Biochemist: The target is a DUF1934 domain-containing protein from Mesomycoplasma: MKVKFFSGINLDSKIEKIIEFISPITVTKEKINNSEMLVYETLNPENNTMIRLEILDENLTVFSGENTLFFELNKEVDNVFFNNGTEVMVSTFLKKFEHSSNLILLEYDLFLKGNNNNNNNNKIATYITNMELIND

The starting binder is a nanobody, numbered sequentially along its chain: QLQLVETGGGLVKPGGSLRLSCVVSGFNIIAFKLAWVRQAPGKELEWVSDITIVADTTYYADSVKGRFTISTDNAKNTLYLQMSSLKPEDTAVYYCARKHIFGPSNKIYWGQGTQVTVSS

Where do they meet?

Structural biologist: Mostly on the target's strands, where hydrophobic residues such as I9, F81, V88 and I124 share the site with acidic E16. All structures and outcomes here come from computation, not from experiment.

Biochemist: What happens in the first round, with V54Y/K107A/Y109L?

Structural biologist: The modelled interface deteriorates sharply, and no reliable binding geometry emerges. In the parent sequence, V54 in CDR2 nestles against target V88, L112 and I124, while the two CDR3 residues only graze the target. Tyrosine may crowd that patch, but the swaps cannot be judged separately.

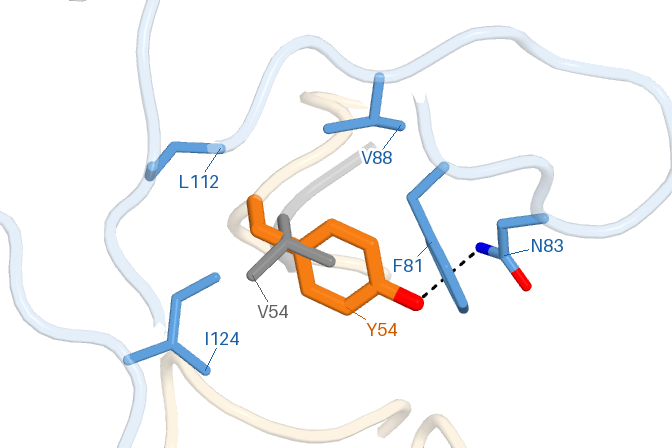
V54Y near target V88, L112 and I124, with the old side chain gray, the new one orange and target residues blue. These views use one predicted model apiece and draw its polar contacts as dashes; some don't hold up in repeat predictions, and the text doesn't count them.

Biochemist: And T52K, in CDR2?

Structural biologist: It is predicted to weaken binding greatly. Threonine just brushes target N83, yet with lysine the nanobody cannot be placed with confidence. Perhaps there is no room for a long, charged side chain.

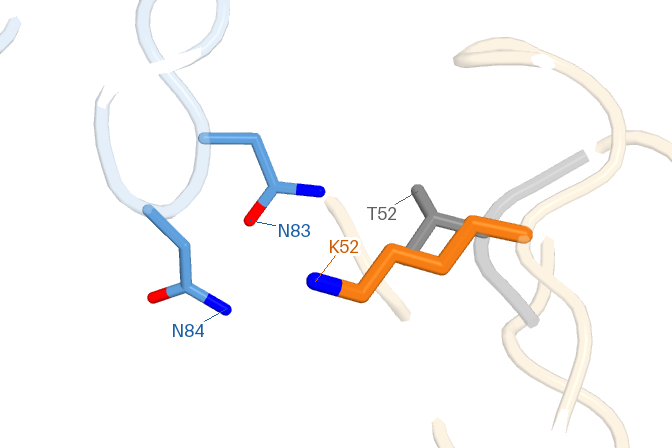
T52K beside target N83 and N84.

Biochemist: How about K33E/H100P/I101L, across CDR1 and CDR3?

Structural biologist: Predicted binding is essentially unchanged. Binder positions 33 and 101 stay marginal, and proline gives up histidine's packing against target I9 and I18. Binder F102 loses target I124, but binder A31 and F32 pick up I124 and I9 respectively, which may compensate. The parent sequence stays.

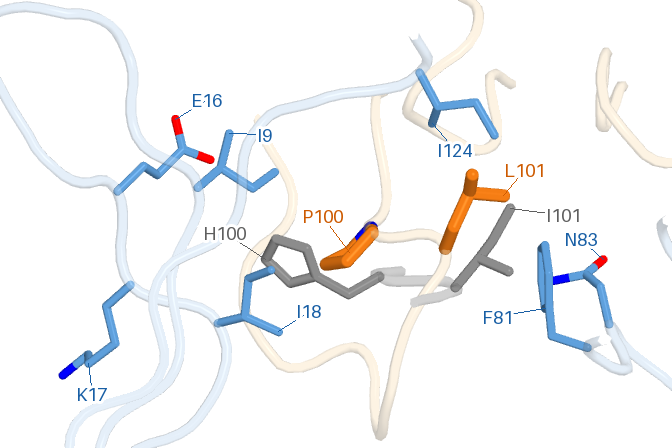
H100P and I101L with target I9, I18, F81, N83 and I124.

Biochemist: What does K33E/V54I/Y109K do?

Structural biologist: The modelled interface improves, making this the parent sequence. I54 keeps valine's contacts with target V88 and I124, though not L112 here, while binder positions 33 and 109 go from glancing contacts to nothing consistent. Isoleucine's extra carbon may fill the hydrophobic patch better, but no single swap can take the credit.

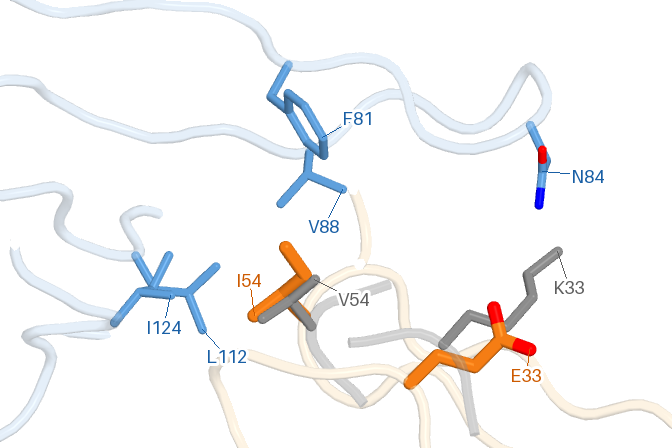
V54I and K33E with target N84, V88, L112 and I124.

Biochemist: And F102M, in CDR3?

Structural biologist: This swap is predicted to strengthen binding and is carried forward. Methionine lies against target F81 and Y127, as phenylalanine does. Its flexibility may let CDR1 settle differently: binder F32 leaves target I9, binder F27 gains target I9 and E16, and binder N28 hydrogen-bonds to the backbone of target K123.

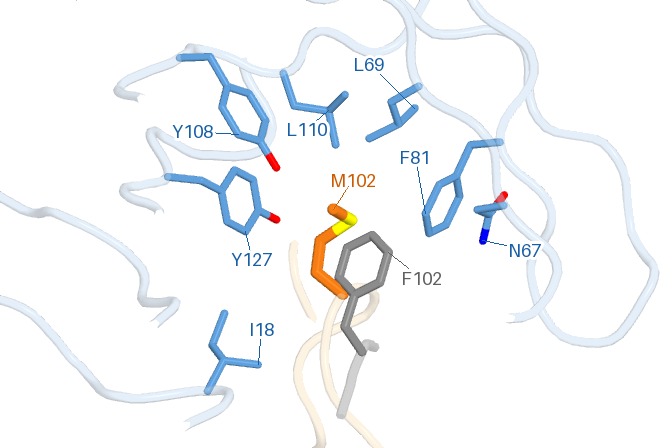
F102M among target L69, F81, Y108 and Y127.

Biochemist: What about A31W, in CDR1?

Structural biologist: The modelled interface deteriorates severely. Alanine sits directly against target I124, and tryptophan leaves no convincing bound arrangement, probably because its rings cannot fit where a methyl group does.

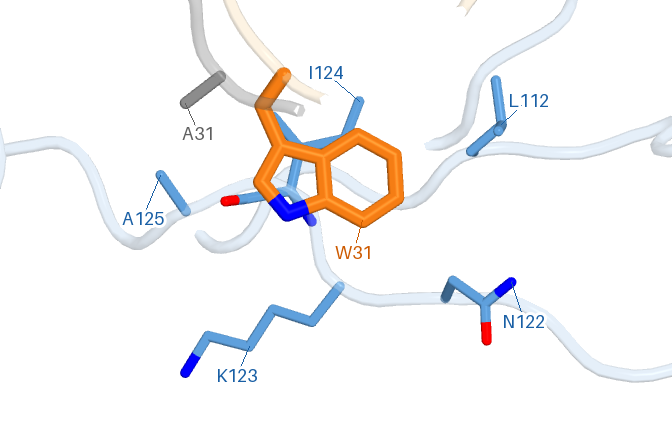
A31W near target L112, K123 and I124.

Biochemist: And next door, I30E?

Structural biologist: That is predicted to weaken binding. Isoleucine rests on target I124, whereas glutamate hardly reaches it, and binder F27, A31 and I54 also lose hydrophobic contacts. A carboxylate seems a poor partner for this nonpolar spot.

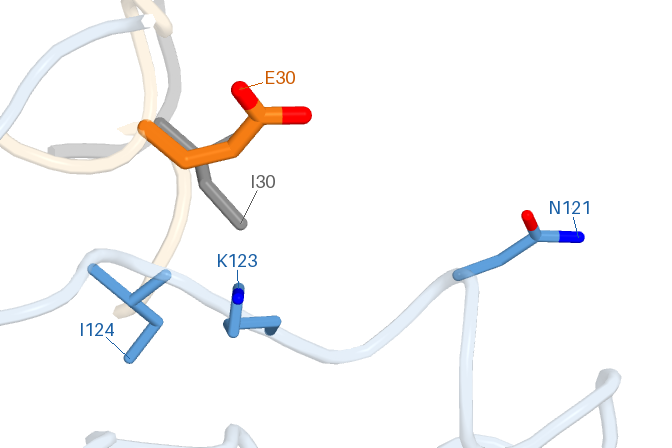
I30E beside target N121, K123 and I124.

Biochemist: What comes of T57S, in CDR2?

Structural biologist: The modelled interface holds about level, and the swap is not kept. Threonine's faint contact with target T86 fades with serine, suggesting that the methyl group contributes little.

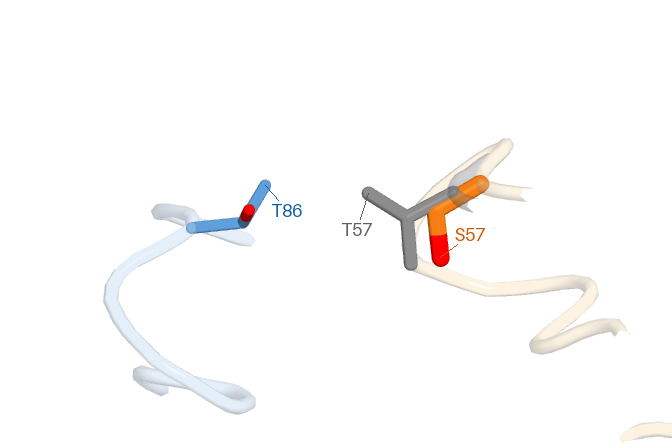
T57S next to target T86.

Biochemist: How does N28Y/I54Y/H100I fare, with a swap in each CDR?

Structural biologist: It is predicted to weaken binding drastically, with no trustworthy placement. In the parent sequence, N28 bonds to target K123, I54 contacts target F81, V88, L112 and I124, and H100 meets target I9 and I18 while hydrogen-bonding to E16. Tyrosine at 54 is again a suspect, though never tested alone.

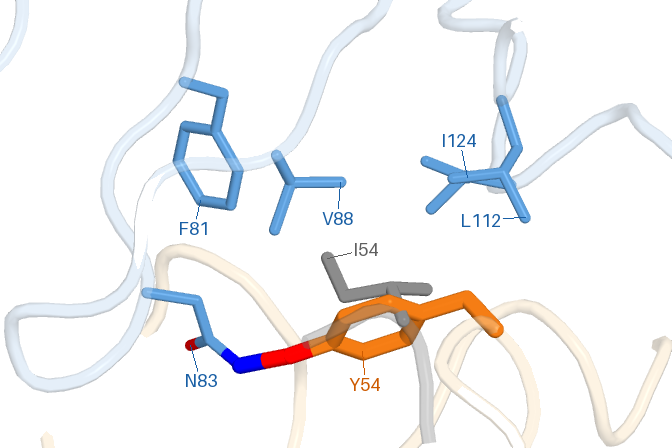
I54Y with target F81, V88, L112 and I124.

Biochemist: And N28S/I54L/R98G?

Structural biologist: The modelled interface deteriorates greatly, leaving no dependable structure to inspect. The swaps put at risk the K123 hydrogen bond, the packing around target V88, and the salt bridge from CDR3's R98 to target E16. This round cannot apportion the damage.

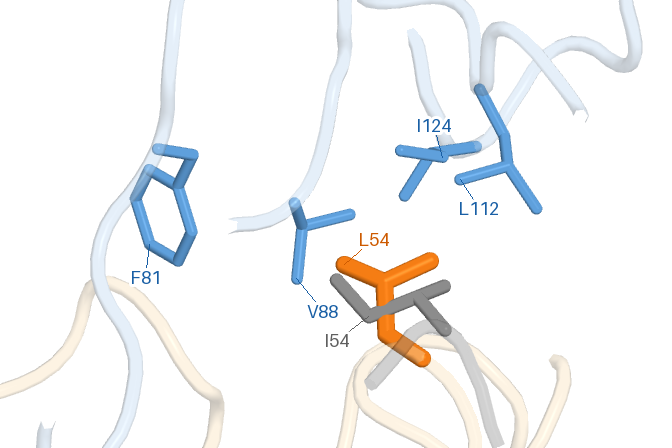
I54L facing target F81, V88, L112 and I124.

Biochemist: What about P104S, in CDR3?

Structural biologist: Predicted binding hardly moves, so proline stays. Its packing on target I19 gives way to serine's light touch on target N47. Elsewhere, binder F27 and N28 lose contacts while binder L2, F32 and S105 gain some, apparently an even trade.

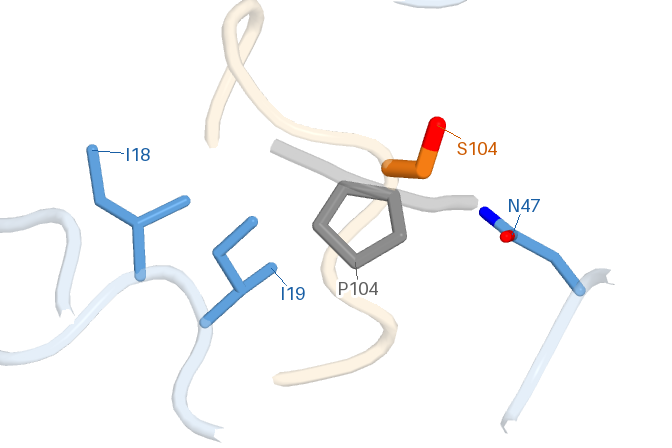
P104S near target I18, I19 and N47.

Biochemist: Back at position 102, what does M102Y do?

Structural biologist: The modelled interface deteriorates. Tyrosine keeps target F81 and Y127, adds L69 and Y108, and even hydrogen-bonds to Y108. However, binder F27 and N28 lose the contacts that arrive with methionine. Phenylalanine lacks those too, so a rigid ring here may cost CDR1 its fit.

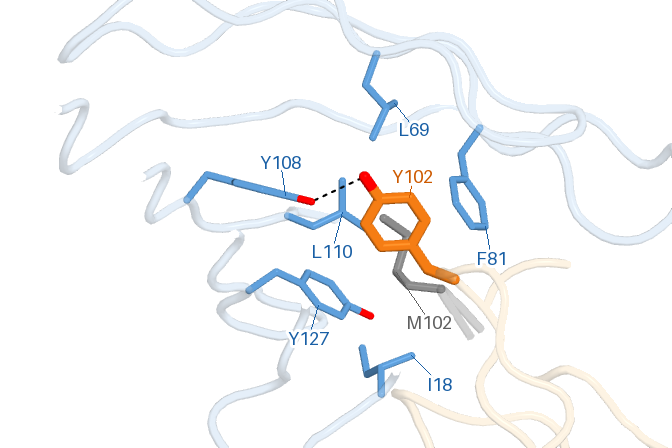
M102Y among target L69, F81, Y108 and Y127.

Biochemist: And I30L, in CDR1?

Structural biologist: Leucine is predicted to strengthen binding and joins the parent sequence. It covers target I124 as isoleucine does, while binder A31 loses that contact and binder K109 gains a salt bridge to target E16. Moving the side chain's branch may subtly reseat the nanobody.

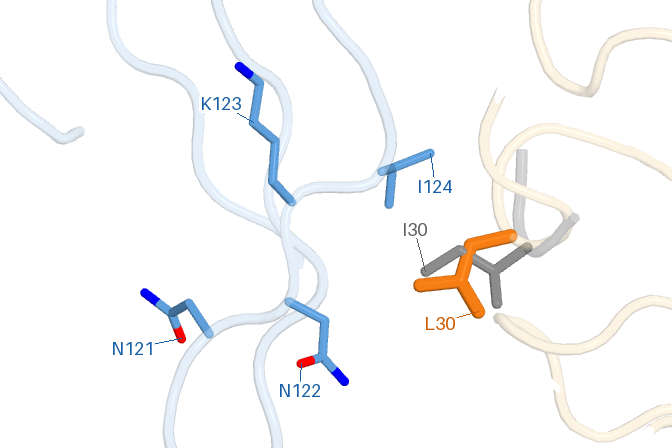
I30L beside target K123 and I124.

Biochemist: What happens with R98G alone?

Structural biologist: It is predicted to weaken binding. Glycine removes the salt bridge to target E16, and binder H100 also loses its hydrogen bond there. Arginine plausibly anchors a small polar network around that carboxylate.

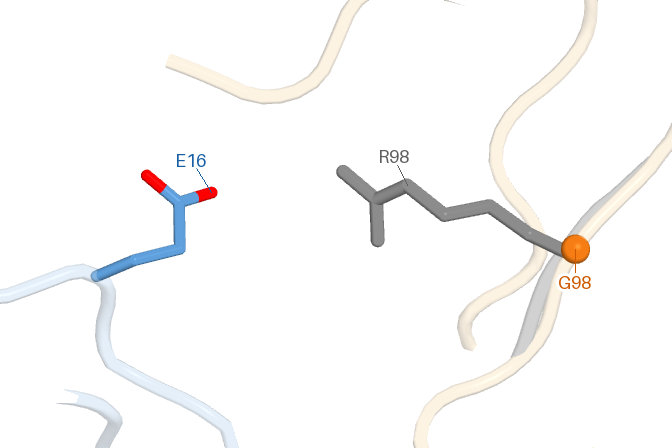
R98G opposite target E16.

Biochemist: And I54L alone?

Structural biologist: The modelled interface deteriorates sharply. Leucine retains target V88, L112 and I124 but misses F81. Binder F27 also loses packing, and binder E33 loses a hydrogen bond to target N83. The patch seems to prefer branching close to the backbone, as in valine and isoleucine.

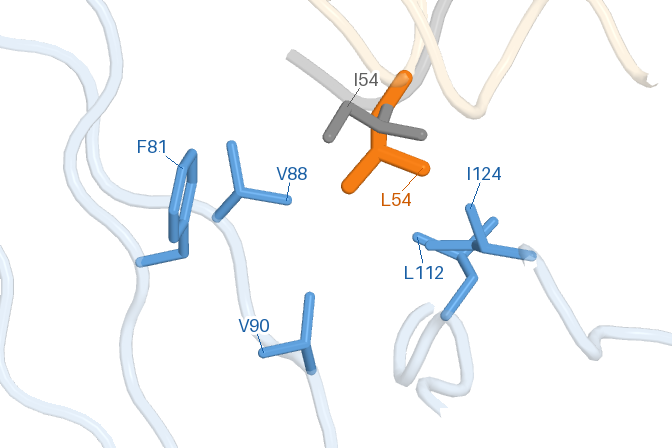
I54L with target F81, V88, V90, L112 and I124.

Biochemist: Which design comes out best overall?

Structural biologist: The one carrying I30L/K33E/V54I/F102M/Y109K, whose modelled interface is confident and far better than the starting one: QLQLVETGGGLVKPGGSLRLSCVVSGFNILAFELAWVRQAPGKELEWVSDITIIADTTYYADSVKGRFTISTDNAKNTLYLQMSSLKPEDTAVYYCARKHIMGPSNKIKWGQGTQVTVSS

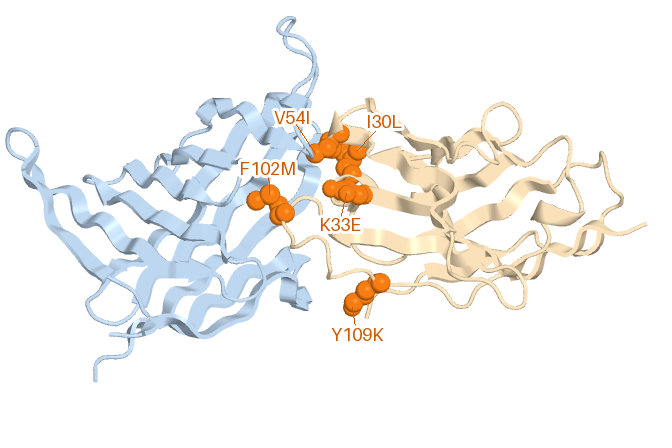
The whole final complex, with the target pale blue, the binder pale orange and side chains that differ from the start as orange spheres.

Biochemist: So what does this target want from a binder?

Structural biologist: The predictions favor closely fitted hydrophobic side chains: isoleucine at 54 against target F81, V88, L112 and I124, leucine at 30 on target I124, and flexible methionine at 102 against target F81 and Y127. They also favor arginine at 98 paired with target E16, which binder H100 and K109 join, though their separate contributions are untested. Binder F27 and N28 add packing and a backbone hydrogen bond, while positions 57 and 104 tolerate serine.

On the binder, the predictions argue against tryptophan at 31, lysine at 52, glutamate at 30, glycine at 98, aromatic rings at 102, and leucine or possibly tyrosine at 54. Extra contacts at one position can come at the expense of another loop, so each swap is best judged across the whole interface.